# Editing a nanobody against the probable cyclase otaY

The target is the probable cyclase otaY from Aspergillus carbonarius.

Target sequence: MTTPTPTTLKHHATTILTTLVNDRQTAAIEHLLHPTITLKHNDLPAMSKSELIAFWPEVLAQSPHFRVQIRDVIAEGNKVWVYSRVEGRLGEGVMDDFHMMVFDEEGLVVRSTGVQRVVEGEM

Starting nanobody, numbered sequentially along the chain: QLQLVESGGGLVQAGGSMRLSCAASRNIFAYLVGWHRQAPGKQRELVAKIFLSSTEYADSVKGRFTISRDNTKNTVYLQMNSLKVEDTAVYYCAAGILFADTSYWGQGTQVTVSS

Backbone model:
């Protein structure tokens, strides 16, 4: 069993986001999520893996133009921070999105925390 | 735009039960939905909230109130048992918090508990 490198963890983190948003699915990345994962997004209560899978289709149904563009990714130890630009989530405009993901020694995400803020229209 | 309409309020004797309904104009499965109440001269306070399988209650109503939902009807309920005069308030349904700056509120329904 090979210990994940920072490059591998960065790839896992960005692949999770682009699969969820751009590819509009959970199936291709479910194996990267630890069974006991907790996912926290803004002020919402933390959700489980099974709750994410049930939750995500409803987010997508209300977000036909939802897209993410990865802007920057930094890894330190078993943590990855991803900065991205997001548009069209729940019909909203452009947002800056920040996710921090914590990985176990097998490269599975055990915790994910995400926050967003609306981008002012000067850009 | 999400619209919320509360119903089920009215007059009830202390010790009685009442069920409030919050009907949404569209699917609210992906929302944090809560019941708040405001008594005359008091600040509005959270009573109960539901997100996916998670529920949370104010200490003053634990064991007496139950929040639930029926996603096929886009409706969230508040079952209120063992009502006290102190539960008298206007009850509001609210949904949102996926983006911290956005919340939707209903018009409210009056609950009056007489002794």
């Amino acid at each position: 069993m090979t210990t994940p490198t920072p490059t591998t963890l960065k790839h896992h983190a960005t692949t999770i986001l682009t699969t969820l948003v751009n590819d509009r699915q959970t199936a291709a990345i479910e194996h990267l999520l630890h069974p006991t994962i907790t996912l926290k997004h803004n002020d919402l209560p933390a959700m489980s893996k099974s709750e994410l899978i049930a939750f995500w289709p409803e987010v997508l149904a209300q977000s036909p133009h939802f897209r993410v563009q990865i802007r920057d990714v930094i890894a330190e130890g078993n943590k990855v921070w991803v900065y991205s630009r997001v548009e069209g989530r729940l019909g909203e405009g452009v947002m800056d999105d920040f996710h921090m993901m914590v990985f176990d020694e097998e490269g599975l995400v055990v915790r994910s925390t995400g926050v967003q803020r609306v981008v002012e229209g000067e850009m | 735009q999400l619209q919320l309409v509360e119903s089920g309020g009215g007059l009830v004797q202390a010790g009685g039960s009442m069920r409030l309904s919050c009907a949404a104009s569209r699917n609210i499965f992906a929302y944090l939905v809560g019941w708040h109440r405001q008594a005359p001269g008091k600040q509005r306070e959270l009573v109960a909230k539901i997100f996916l399988s998670s529920t949370e209650y104010a200490d003053s109503v634990k064991g007496r109130f139950t929040i639930s939902r029926d996603n096929t009807k886009n409706t969230v309920y508040l079952q209120m048992n063992s009502l006290k005069v102190e539960d008298t308030a206007v009850y509001y349904c609210a949904a949102g918090i996926l983006f911290a700056d956005t919340s939707y509120w209903g018009q409210g329904t009056q609950v009056t508990v007489s002794s």

Nothing here is measured in a lab: structures and outcomes alike are a model's predictions.

## Trial 1

Leu98Phe and Phe99Leu swap neighbouring side chains in the binder's CDR3 loop, and predicted affinity stays about the same. The model cannot place the starting design reliably, so there are no old contacts to compare. In the variant, Phe98 lies against target His41, Leu44 and Phe55, and Leu99 against target His41, Arg89 and Leu90. Plausible contacts do not guarantee a higher rank, and the starting design remains the incumbent, the best design so far.

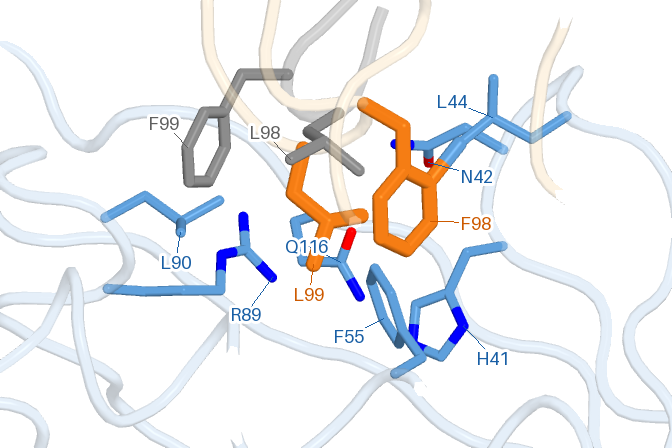
Leu98Phe and Phe99Leu near target His41, Leu44, Phe55 and Arg89, with old side chains gray, new ones orange and target residues blue. These views use one predicted model apiece and draw its polar contacts as dashes; a bond that most other predictions lack is treated as absent in the text.

## Trial 2

With Phe29Asn and Tyr31Leu in CDR1, Leu52Thr in CDR2 and Leu98Phe in CDR3, the design ranks lower. Two hydrophobic side chains become polar, which may remove useful packing surface, but neither design has a dependable pose to support that inference.

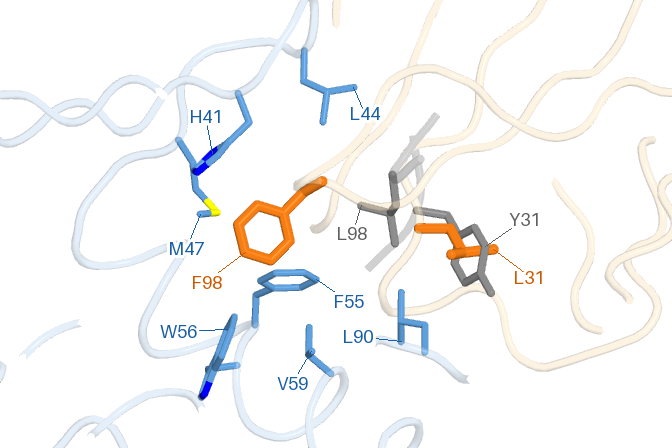
Leu98Phe and Tyr31Leu, with target His41, Leu44, Phe55 and Trp56.

## Trial 3

Phe51Val in CDR2 and Phe99Ile in CDR3 are together expected to hurt. Each trades an aromatic ring for a smaller, beta-branched side chain. Shorter reach could be the cost, although the binder's placement remains uncertain.

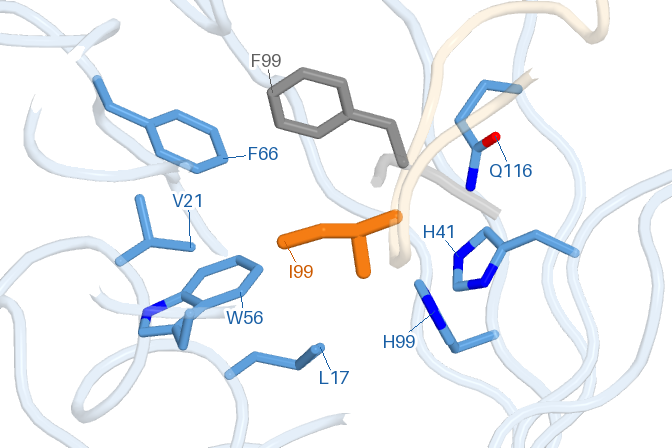
Phe99Ile, with the old binder laid onto the new pose, near target Leu17, Val21, Trp56 and Phe66.

## Trial 4

Leu52His in CDR2 joins Ile97Asn, Phe99Trp and Thr102His in CDR3, and the rank hardly moves. Positions 52 and 97 become more polar while 99 gains a larger ring. No trustworthy contacts emerge, so we cannot tell whether the edits are neutral or cancel out.

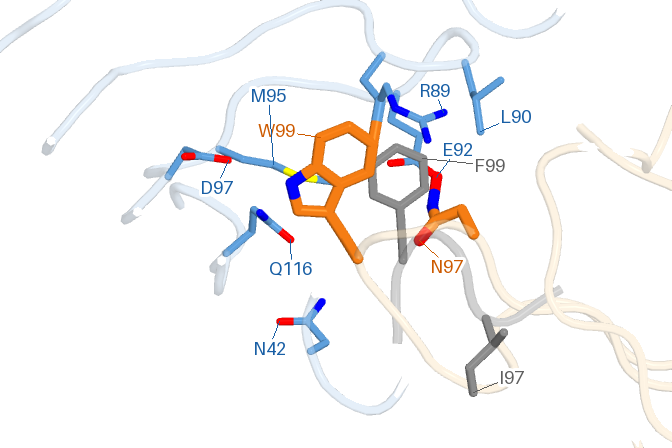
Phe99Trp and Ile97Asn, with target Asn42, Arg89, Leu90 and Met95.

## Trial 5

Tyr31Lys in CDR1 and Ala100Ser in CDR3 leave the design about as likely to bind, by the model. A positive charge at 31 and a small hydroxyl-bearing side chain at 100 do not settle the binder on the target.

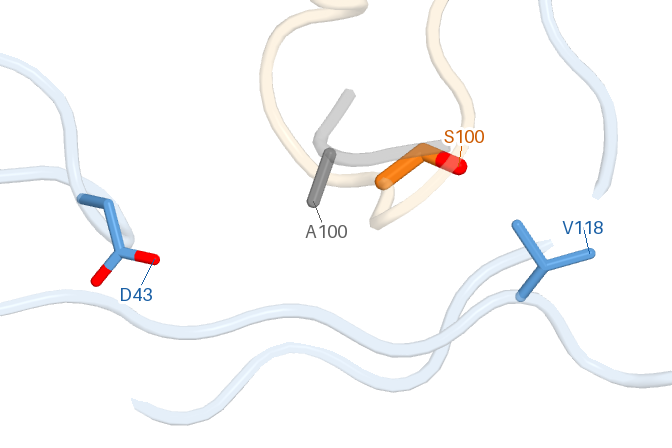
Ala100Ser, with target Asp43 and Val118.

## Trial 6

Leu32Trp in CDR1, Ser53Asn in CDR2 and Thr102Arg in CDR3 make little difference to predicted affinity. Every loop receives a larger side chain, yet the pose stays unresolved. Added bulk at these positions appears insufficient.

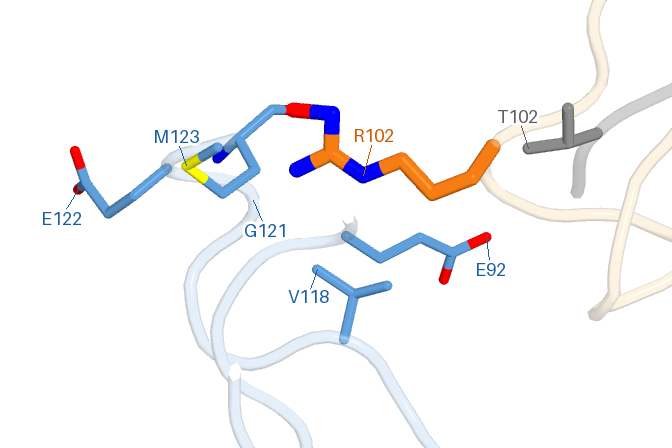
Thr102Arg, with target Glu92, Val118 and Glu122.

## Trial 7

Asn27His and Tyr31Ser in CDR1 accompany Phe51Val in CDR2 and Phe99Ile in CDR3, and predicted affinity falls. There are no reliable contacts to explain it. The last two edits also make up trial 3, which casts suspicion on that pair without separating its members.

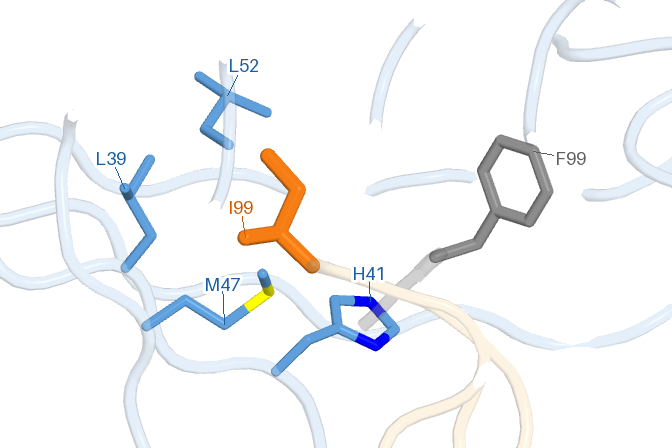
Phe99Ile, with the old binder laid onto the new pose, near target Leu39, His41, Met47 and Leu52.

## Trial 8

With Tyr31Lys in CDR1 and Ile97Phe and Phe99Leu in CDR3, the design probably ranks lower. Aromatic rings leave positions 31 and 99 while one arrives at 97, but the pose is too uncertain to interpret. The starting design is still the incumbent.

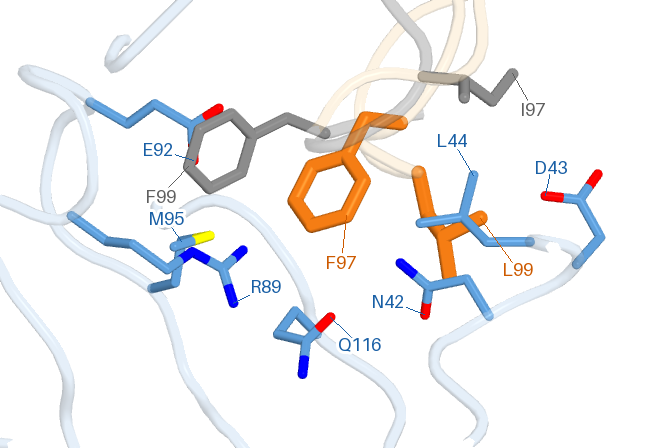
Ile97Phe and Phe99Leu, with target Asn42, Leu44, Arg89 and Met95.

## Trial 9

Phe51Trp in CDR2 comes with Ile97Phe in CDR3, and predicted affinity rises sharply. The model now places the binder with confidence. Trp51 rests on target Leu44, Pro45 and Phe55, while Phe97 meets target Val59, Gln62 and Leu90.

Each ring spans residues from a target helix and a target loop, so a reasonable inference is that broad aromatic side chains cover these mostly nonpolar patches well. Neither edit earns the credit alone, and Phe97 brings no gain alongside the other edits of trial 8. Both are carried forward in the new incumbent.

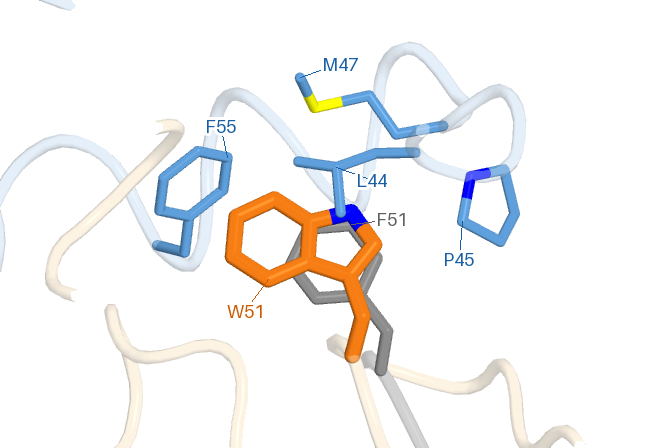
Phe51Trp, with target Leu44, Pro45, Met47 and Phe55.

## Trial 10

Tyr31Gln in CDR1, with Leu98Val, Phe99Tyr and Tyr104Asn in CDR3, makes the design less likely to bind, by the model. Gln31 loses the hydrogen bond from Tyr31 to target Gln62. Leu98 reaches target Phe55, Trp56, Val59 and Arg89, whereas the shorter Val98 touches target Leu44 and makes a backbone hydrogen bond to Asn42.

In the incumbent, Phe99 makes that backbone bond and lies on target His41, Leu44 and Met47. Tyr99 instead hydrogen-bonds to target His41 and extends to Arg89, Leu90, Met95 and Gln116. Position 104 loses a faint contact with target Gly91. The new contacts may not repay the withdrawal of positions 31 and 98 from the target helix.

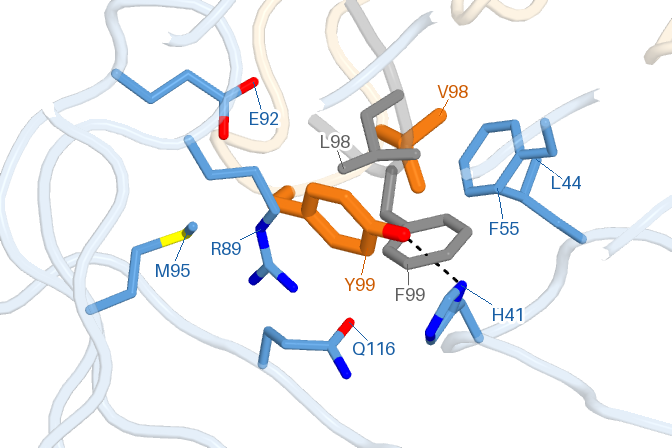
Phe99Tyr and Leu98Val, with target His41, Leu44, Phe55 and Arg89.

## Trial 11

Arg26Leu and Ala30Lys in CDR1, plus Leu98Phe and Tyr104Thr in CDR3, are expected to hurt greatly. In the incumbent, Arg26 grazes target Gln62 and Leu90, Tyr104 grazes target Gly91, and both Ala30 and Leu98 sit against target Phe55. The variant can no longer be placed reliably. A long, charged lysine may fit poorly where alanine meets an aromatic ring, but this trial does not isolate it.

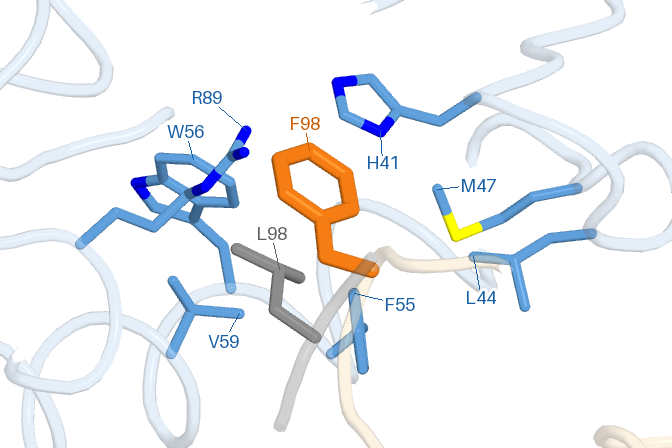
Leu98Phe, with target His41, Phe55, Trp56 and Val59.

## Trial 12

After Tyr31Asp in CDR1, Glu56Asp in CDR2, and Phe99Leu and Ala100Ser in CDR3, the design ranks far lower. Position 31 loses its hydrogen bond to target Gln62. Leu99 keeps target Leu44 but gives up His41 and Met47, and its backbone bond moves from target Asn42 to Arg89. Binder position 100 touches target Glu92 either way, and binder position 56 has no lasting contact in either design.

The pose also shifts, taking binder Phe29 off target Phe55 and breaking the backbone bond from binder Asn27 to target Gln62. Trial 10 shares these CDR1 losses, suggesting that Tyr31 helps hold the loop against the helix.

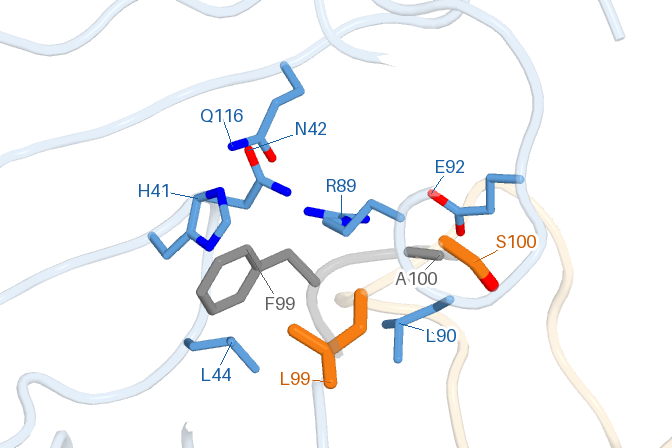
Phe99Leu and Ala100Ser, with target His41, Leu44, Arg89 and Glu92.

## Trial 13

Arg26Thr in CDR1 is paired with Tyr104His in CDR3, and predicted affinity falls. The old residues only brush the target, Arg26 at Gln62 and Leu90 and Tyr104 at Gly91, and their replacements make no persistent contact.

Elsewhere, despite some new contacts, binder Tyr31 loses its hydrogen bond to target Gln62, binder Leu32 leaves target Leu44, and binder Phe97 leaves target Val59. Residues at the rim may therefore matter by positioning the loops.

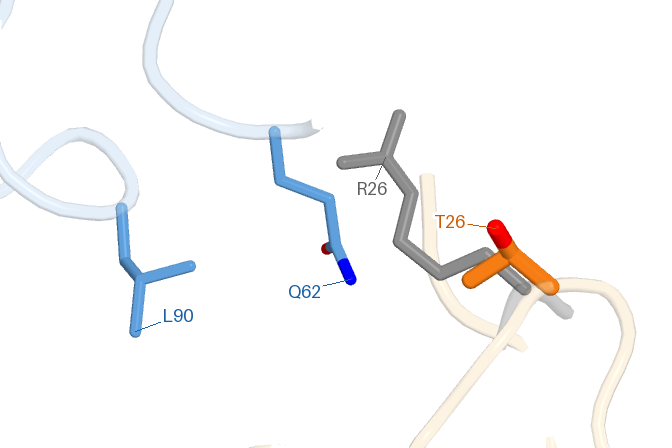
Arg26Thr, with target Gln62 and Leu90.

## Trial 14

Arg26Tyr in CDR1 and Leu98Asp, Phe99Glu and Tyr104His in CDR3 make binding much less likely, by the model. No dependable pose survives. Leu98 and Phe99 ordinarily cover a largely hydrophobic surface that includes target Leu44, Met47, Phe55 and Trp56. Burying carboxylates there would strip them of water at considerable cost. That is a plausible cause, although trial 13 shows that editing only positions 26 and 104 can also lower the rank. The trial 9 design remains the incumbent.

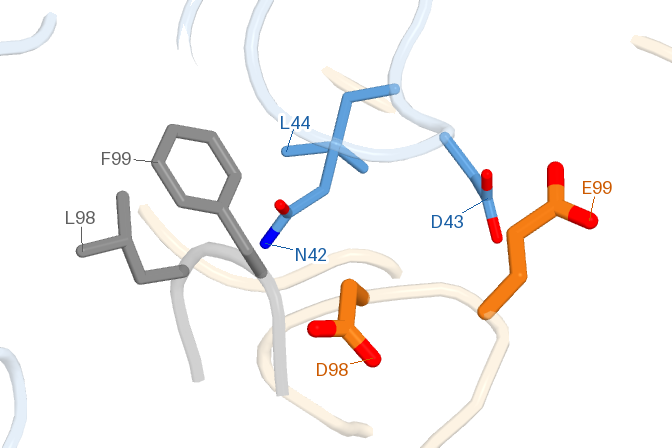
Phe99Glu and Leu98Asp, with the old binder laid onto the new pose, near target Asn42, Asp43 and Leu44.

## Trial 15

With Leu98Phe, Phe99Leu, Ala100Ser and Asp101Glu, all in CDR3, the design ranks higher. Phe98 keeps leucine's contacts with target Phe55, Trp56 and Val59 and adds His41 and Leu44. Leu99 retains target His41 and Leu44, gives up Met47 and the backbone bond to Asn42, and lies against Asn42, Arg89 and Gln116. Both residues form backbone hydrogen bonds to target Arg89.

Ser100 hydrogen-bonds to target Glu92, which alanine merely touches, and Glu101 just reaches target Glu92 and Val118, where aspartate has no stable contact. The swap at 98 and 99 is neutral in trial 1, so it may need Trp51 and Phe97 in place, or the gain may come from positions 100 and 101. All four edits enter the incumbent.

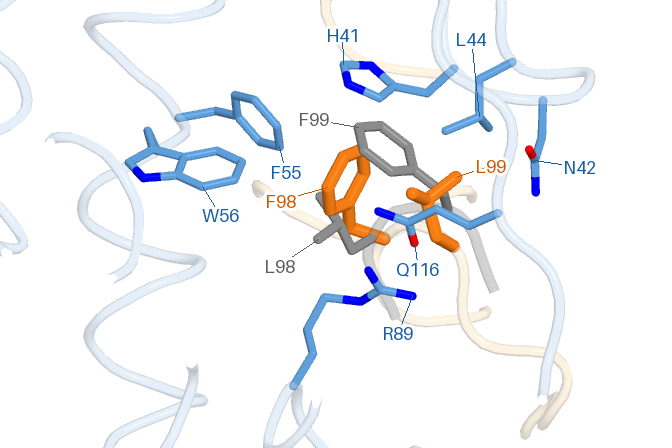
Leu98Phe and Phe99Leu, with target His41, Leu44, Phe55, Trp56 and Arg89.

## Trial 16

Phe29Ile in CDR1, with Thr102Glu and Ser103Thr in CDR3, is expected to help. Ile29 preserves phenylalanine's contacts with target Ala54 and Phe55 and adds Glu58. Positions 102 and 103 have no consistent target contact before or after.

Elsewhere, binder Trp51 gains a hydrogen bond to the backbone of target Pro45, Leu99 reaches target Met95, and Glu101 settles on target Val118. Some contacts disappear, including the backbone bond from Phe98 to target Arg89. The benefit may come from small adjustments across the interface, and all three edits are carried forward.

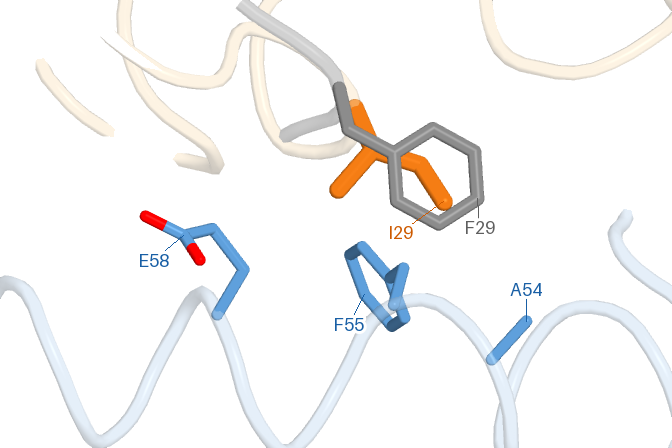
Phe29Ile, with target Ala54, Phe55 and Glu58.

## Trial 17

Ile29Phe in CDR1, with Gly96Gln and Glu101Asp in CDR3, leaves predicted affinity about level. Phe29 touches target Ala54, Phe55 and Glu58 just as Ile29 does, position 96 has no regular contact either way, and the shorter Asp101 only skims target Val118. Binder Phe98 and Leu99 regain backbone bonds to target Arg89, while binder Arg26 and Trp51 lose hydrogen bonds.

Position 29 seems to accept either hydrophobic residue, which cautions against crediting Ile29 alone for trial 16. The incumbent stays.

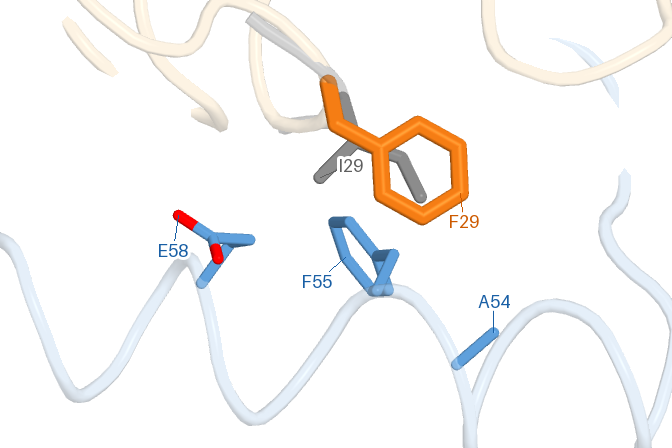
Ile29Phe, with target Ala54, Phe55 and Glu58.

## The final design

The best design comes from trial 16. It ranks far higher than the start and has a confidently predicted interface. It carries Phe29Ile, Phe51Trp, Ile97Phe, Leu98Phe, Phe99Leu, Ala100Ser, Asp101Glu, Thr102Glu and Ser103Thr.

Final sequence: QLQLVESGGGLVQAGGSMRLSCAASRNIIAYLVGWHRQAPGKQRELVAKIWLSSTEYADSVKGRFTISRDNTKNTVYLQMNSLKVEDTAVYYCAAGFFLSEETYWGQGTQVTVSS

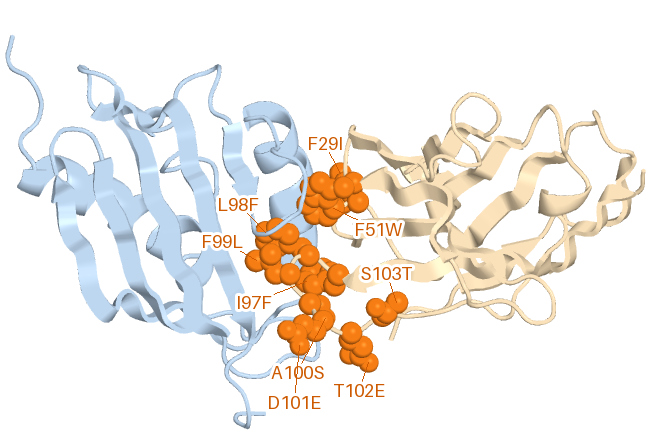
The whole final complex, with the target pale blue, the binder pale orange and side chains that differ from the start as orange spheres.

## What this target wants from a binder

The predictions favor hydrophobic coverage of the surface around target Leu44 and Phe55. The largest gain comes with the binder's aromatic pair, Trp51 over target Leu44, Pro45 and Phe55, and Phe97 by target Val59, Gln62 and Leu90. With these present, binder positions 98 and 99 suit sizeable nonpolar side chains. The favored combination has Phe98 spanning from target His41 to Trp56 and Leu99 reaching target Met95 and Gln116, followed by binder Ser100 and Glu101.

Around this core, the predictions favor keeping binder Tyr31, Arg26 and the Asn27 backbone hydrogen-bonded to target Gln62, with isoleucine or phenylalanine at 29 and the small Ala30 against target Phe55. In CDR2, Leu52 covers target Met47 and Phe55, and Ser53 hydrogen-bonds to target Glu51.

The model disfavors acidic residues at binder positions 98 and 99, Val51 combined with Ile99, and replacing Arg26 and Tyr104 together. Once the pose is established, designs that replace Tyr31, shorten 98 to valine or put lysine at 30 also rank lower. Every trial changes several residues, so each preference at a single position remains an inference.